# Designing a minibinder for a DUF3240 domain-containing protein

The target is a DUF3240 domain-containing protein from Fusobacteriales.

Target sequence: MYFMFLKIIDIDYKDDIFLALESVEIDKASYVEGNNLDSILRDEMPIFKGFFKTEEDKSKKVILITALVKEKKQIDDFINILKEADIDIENDDIIRVVAWKVDYIFDKIEKS

Starting binder: DDPDEEEDFEDFDREALKDLREDAERFQERAKDDPDVGAMVKAILSLIDKVEEAANSDDEDDEKKLRKYYFLIMIFLRRLRKRARRRRRRRRRD

Folding the sequences together gives this model.
């Protein structure tokens, strides 16, 4: 059992990423909307303020997703689904994901 | 007339695939002016063909491929519809 932390950096892909999560049966996920810390640092560092003006209209929001994932393979398959859908996660800053094995879980048992 | 797995699968998939193919084909005229639309339409039609091919198979591995192909089709169609809405709004402004 793994705890997955997924950050959606480009929220234009939000709904596509939700479909991809469902396709690999990562369906016990929750999300919150947050703010991109990089945009805050740009606004508070005056020497960089003019350099980002052409990109300031892009979203300063991010989406943070947490999920319990049964197998690491589901995360690998999720990444592959996005690539197969021509979502260029290798060259564009679209998502970040980390996961780690959990030692304790309290959750509803899937039997019966 | 047997309500076993094969007949339920065949009836549902054929009607859904026909609708998905027609939806994708509606975007082919826009592919002339937008190469990204063309690539997505081609991907959808290729995936539909793979679903039809896998639907004629009894292999359990083909059933896993069917789920993957359906979600890929849905993602590509969603991206196509979103792109069409953006172009319609820009033309209305201009």

All structures here are modeled, and their effects on binding are estimates that no experiment has tested.

## The helix 4 face and its surroundings

What happens when the binder has tryptophan in place of Phe71, alanine in place of Met74 and methionine in place of Arg86?

This variant is predicted to bind worse, so the starting design remains the baseline. Phe71 lies against the target's Glu22 and Ser23, Met74 grazes its Leu19, and Arg86 has no lasting contact. The variant cannot be placed reliably, perhaps because the larger ring fits poorly.

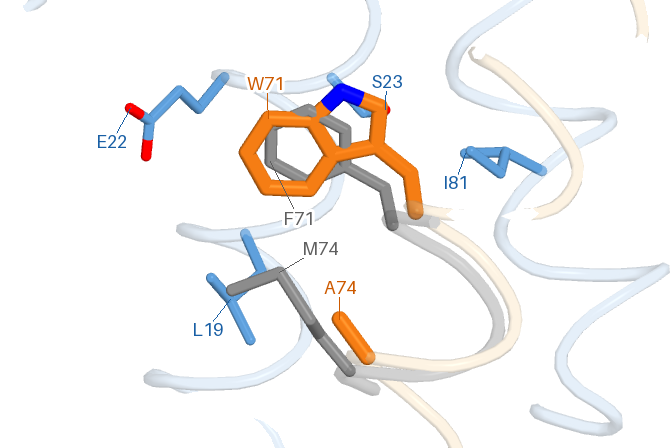
Tryptophan in place of Phe71 and alanine in place of Met74, with old side chains gray, new ones orange, and target Leu19, Glu22 and Ser23 blue. These views use one predicted model apiece and draw its polar contacts as dashes; the text follows the consensus of the predictions, so the two can differ.

How does lysine in place of Ala39 fare, with arginine in place of Tyr69?

The pair is predicted to improve binding and joins the baseline. Neither position, on helices 3 and 4 respectively, steadily touches the target before or after, so the benefit may be indirect. Binder Arg67 gains a salt bridge to target Glu22, while binder Lys68 leaves target Glu84 for Asp77, near the target's like-charged Lys73.

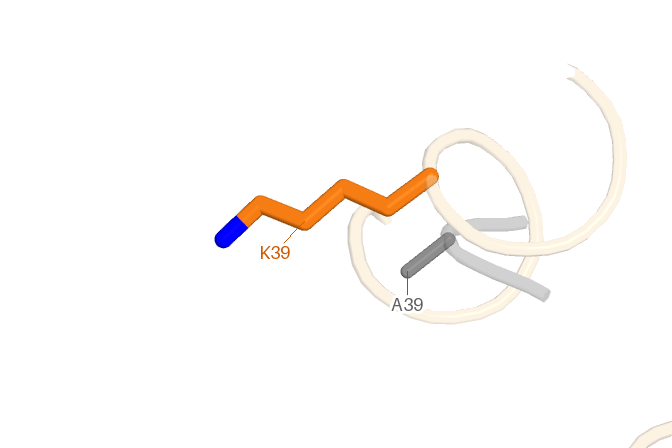
Lysine in place of Ala39, with no target residue near enough to draw.

What of histidine in place of Lys68, phenylalanine in place of Ile75 and glutamine in place of Arg79?

They are predicted to impair binding severely, leaving no dependable pose. Ile75 nestles among the target's Asp16, Leu19, Ala20 and Ala85, where a ring may be too bulky. Lys68's salt bridge and Arg79's hydrogen bonds to the target backbone at Ala85 and Asp86 are also at stake.

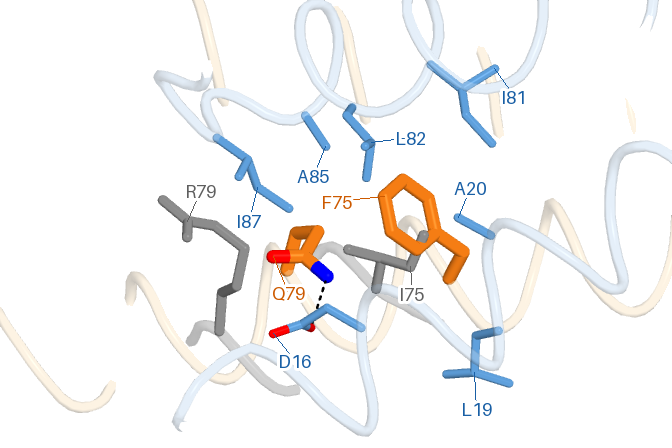
Phenylalanine in place of Ile75 and glutamine in place of Arg79, beside target Leu19, Ala20, Ala85 and Ile87.

How about tyrosine in place of Phe71 and valine in place of Arg79?

This variant is predicted to bind far worse, and its placement is uncertain. Valine cannot supply Arg79's side-chain hydrogen bonds, and tyrosine may bury an unpaired hydroxyl against target Leu19, Glu22 and Ser23.

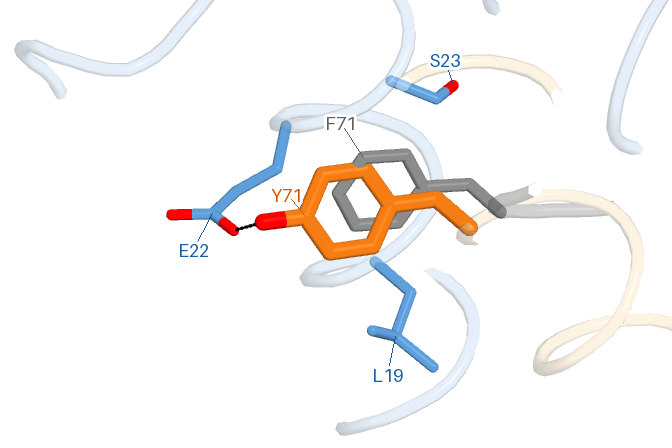
Tyrosine in place of Phe71, beside target Leu19, Glu22 and Ser23.

## The charged rim and the nonpolar center

What follows from serine in place of Lys64, glutamate in place of Arg67 and leucine in place of Lys82?

Predicted binding is much worse, and no clear pose emerges. Glutamate probably repels target Glu22, which Arg67 attracts. Leucine also lacks a side-chain donor for the target's Asp12 backbone, Lys82's partner, whereas Lys64 only brushes target Glu25.

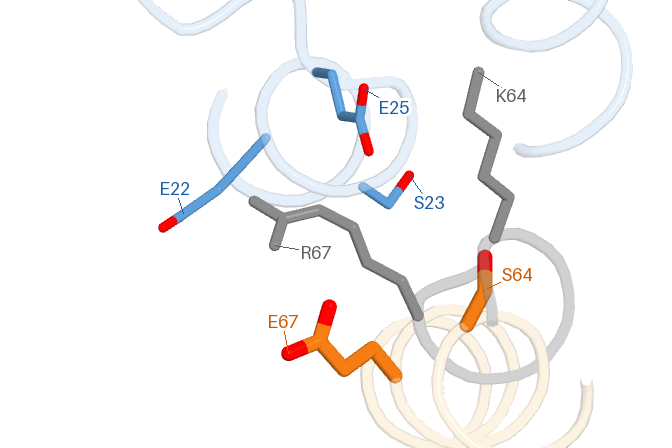
Glutamate in place of Arg67 and serine in place of Lys64, near target Glu22, Ser23 and Glu25.

What if a variant has tyrosine in place of both Arg67 and Arg78, arginine in place of Lys68 and valine in place of Ile75?

It is predicted to bind far worse, with no trustworthy pose. Neutral tyrosines cannot replace the salt bridges to target Glu22, Asp15 and Asp16. Position 68 keeps its charge, but valine may underfill the center.

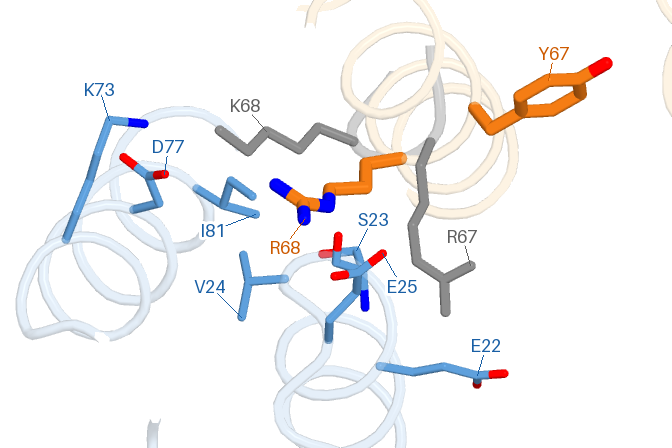
Arginine in place of Lys68 and tyrosine in place of Arg67, near target Glu22, Lys73 and Asp77.

How do tyrosine in place of both Lys64 and Ile75, lysine in place of Arg67 and asparagine in place of Lys68 compare?

Together they are predicted to impair binding greatly, and the complex is unresolved. Tyrosine may crowd Ile75's space beside target Ala20 and Ala85, while asparagine gives up the charge facing target Asp77.

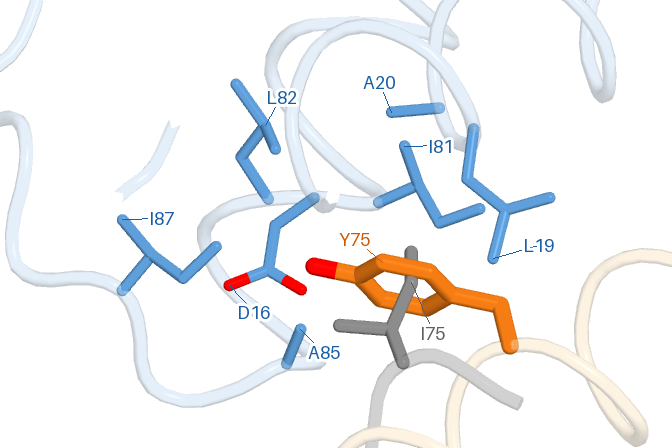
Tyrosine in place of Ile75, among target Asp16, Leu19, Ala20 and Ala85.

What comes of tyrosine in place of Arg67, serine in place of Ile75, lysine in place of Arg79 and arginine in place of Lys82?

The variant is predicted to bind much worse and finds no convincing pose. Positions 79 and 82 stay positive, so likelier causes are losing Arg67's salt bridge and putting small, polar serine against nonpolar target Leu19 and Ala20.

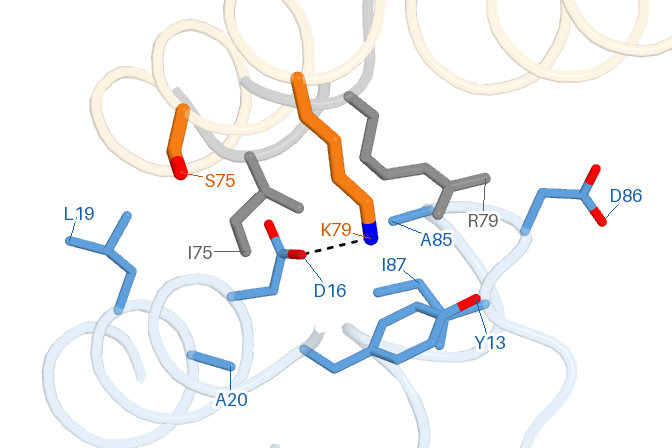
Lysine in place of Arg79 and serine in place of Ile75, near target Leu19, Ala20, Ala85 and Asp86.

## The target's Asp77–Ile87 stretch

What is the effect of methionine in place of Ala43, leucine in place of Phe76 and lysine in place of Arg79?

Predicted binding is essentially unchanged, and the baseline stays. Leucine covers target Ala85 as phenylalanine does, and Met43 skims target Glu84. Lys79 keeps the backbone hydrogen bonds, trading contact with target Ile87 for a salt bridge to its Asp86. Either long, positive donor appears workable here.

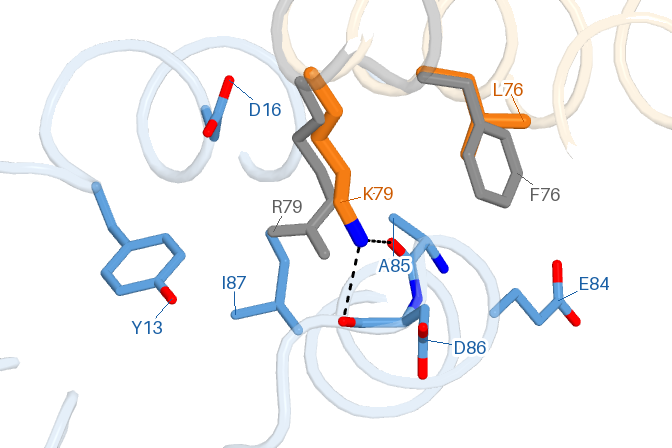
Lysine in place of Arg79 and leucine in place of Phe76, beside target Ala85, Asp86 and Ile87.

And methionine in place of Lys68, leucine in place of Phe76, valine in place of Ala84 and glutamine in place of Arg88?

These mutations are predicted to improve binding, and all are carried forward. Met68 forfeits the salt bridge but rests against target Val24, Asp77 and Ile81, bringing no positive charge toward target Lys73. That plausibly explains the gain, though no variant isolates it. Leu76 still meets target Ala85, and binder positions 84 and 88 remain outside the interface.

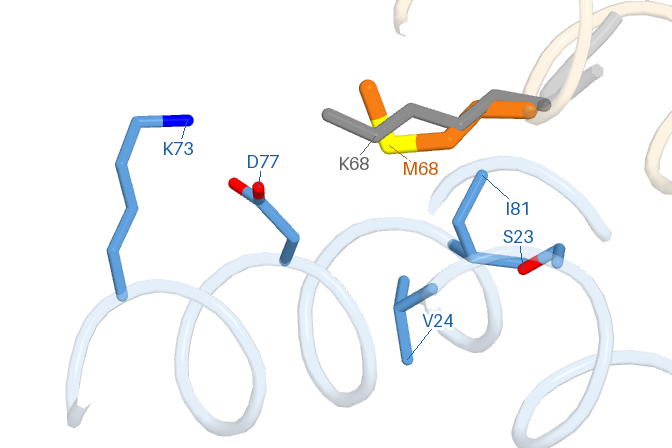
Methionine in place of Lys68, near target Val24, Lys73, Asp77 and Ile81.

## The target's Asp15–Glu25 stretch

How does the binder respond to lysine in place of both Arg67 and Leu72, leucine in place of Phe71 and glutamine in place of Arg78?

It is predicted to bind far worse, without a reliable pose. Glutamine cannot form Arg78's salt bridges to target Asp15 and Asp16, and lysine may be awkward to bury where Leu72 meets target Glu84 and Ala85.

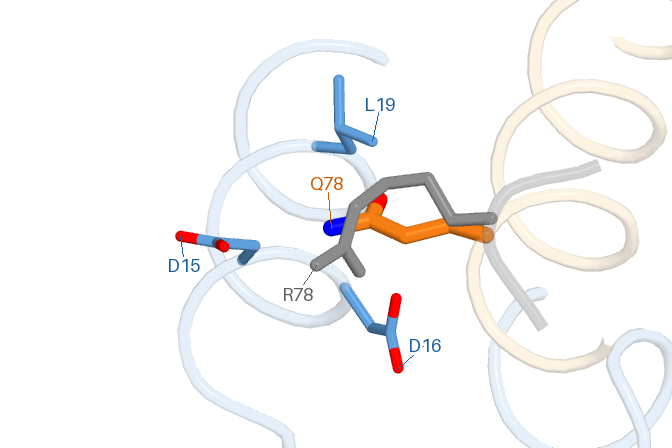
Glutamine in place of Arg78, near target Asp15, Asp16 and Leu19.

What if Leu72 stays, with lysine in place of Arg67, leucine in place of Phe71 and glutamine in place of Arg78?

This too is predicted to impair binding severely, so the damage does not require Lys72. Lys67 only grazes target Glu22 and Glu25, Leu71 loses target Leu19, and Gln78 offers target Asp16 a hydrogen bond but no salt bridge. Binder Arg79 also abandons its backbone hydrogen bonds. Charge alone seems insufficient at position 67.

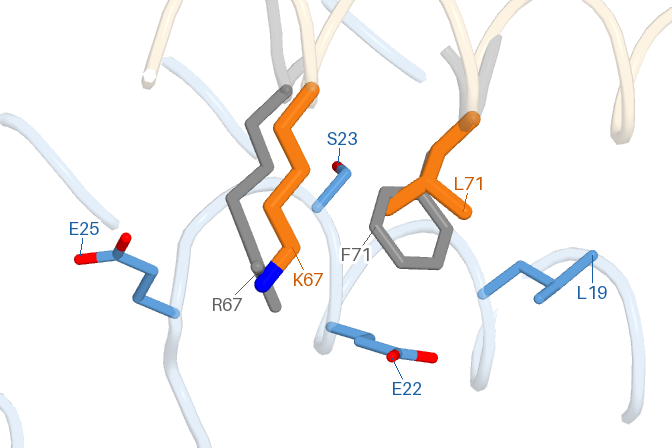
Leucine in place of Phe71 and lysine in place of Arg67, beside target Leu19, Glu22 and Glu25.

## The supporting helices and the length of helix 4

What do alanine in place of Glu29 and leucine in place of Arg30 do?

They leave predicted binding about the same and are not kept. Both helix 2 positions lack steady target contacts before and after.

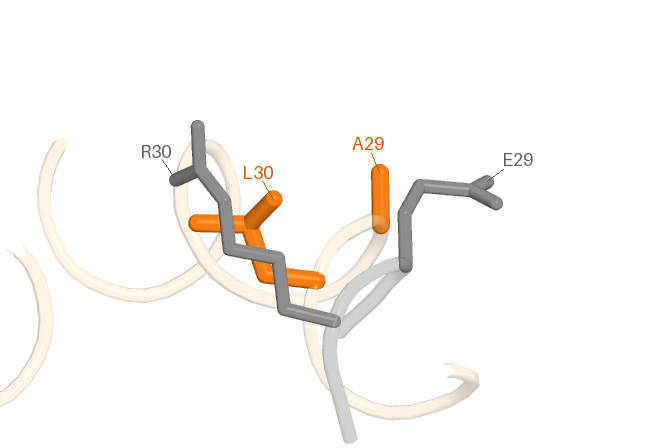
Alanine in place of Glu29 and leucine in place of Arg30, with no target residue within drawing range.

What about glycine in place of Ala43, arginine in place of Lys64 and alanine in place of Leu66?

This variant is predicted to bind better and becomes the baseline. Where Lys64 has no steady partner, Arg64 forms a salt bridge with target Asp77, which may outweigh its closeness to target Lys73. Positions 43 and 66 make no lasting contact either way, though indirect contributions are possible.

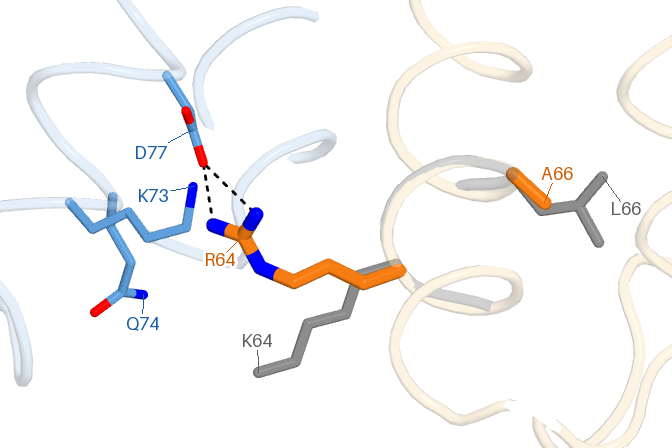
Arginine in place of Lys64 and alanine in place of Leu66, with target Lys73, Gln74 and Asp77.

Where do glutamate in place of Arg64, valine in place of Leu76 and histidine in place of Arg79 lead?

They are predicted to impair binding greatly. The bridge to target Asp77 and Arg79's backbone hydrogen bonds disappear, which may be why the pose shifts. Val76 now meets target Leu19 and Ser23 rather than Ala85, and His79 lies against target Ile81.

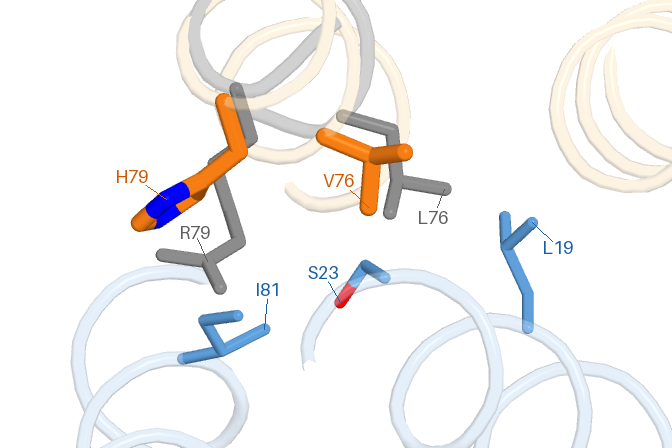
Histidine in place of Arg79 and valine in place of Leu76, near target Leu19, Ser23 and Ile81, with the old binder laid onto the new pose.

What results from asparagine in place of Arg67, valine in place of both Ile75 and Leu76, and methionine in place of Arg78?

The variant is predicted to bind far worse. It takes a different pose, with Asn67 and Met78 disengaged, Val75 on target Ile81, and Val76 on target Leu19 and Ser23. The arginines' salt bridges probably help orient the helix.

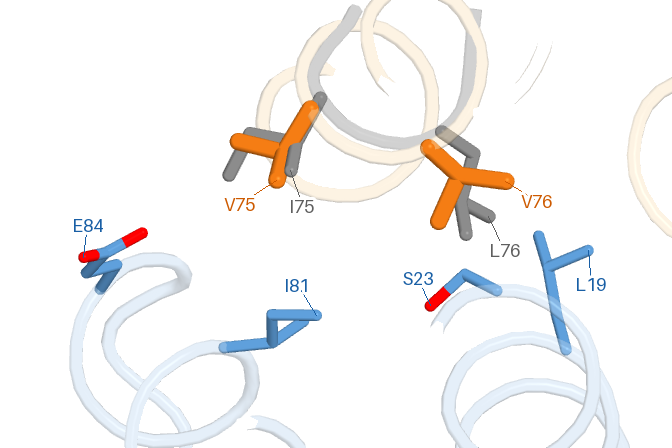
Valine in place of both Ile75 and Leu76, near target Leu19, Ser23 and Ile81, with the old binder laid onto the new pose.

## The whole interface

The best design, predicted to bind far better than the start, carries Lys39, Gly43, Arg64, Ala66, Met68, Arg69, Leu76, Val84 and Gln88.

Its sequence: DDPDEEEDFEDFDREALKDLREDAERFQERAKDDPDVGKMVKGILSLIDKVEEAANSDDEDDERKARMRYFLIMILLRRLRKRVRRRQRRRRRD

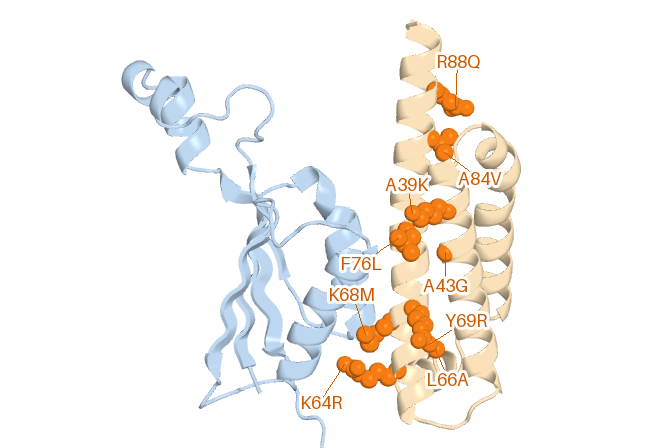
The final complex, with the target pale blue, the binder pale orange and side chains that differ from the start as orange spheres.

The predictions favor a nonpolar strip along binder helix 4: Met68 against target Ile81, Phe71 and Met74 against target Leu19, Ile75 between the target's helices, and Leu72 and Leu76 against target Ala85. Around it they favor long, positive side chains: Arg64 for target Asp77, Arg67 for target Glu22, Arg78 for target Asp15 and Asp16, and arginine or lysine at 79 for the target backbone at Ala85 and Asp86.

Because the mutations come in groups, individual preferences remain inferences. Still, the predictions argue against replacing Arg67, Phe71 or Arg78, making position 75 larger, smaller or polar, or putting a shorter, neutral side chain at 79.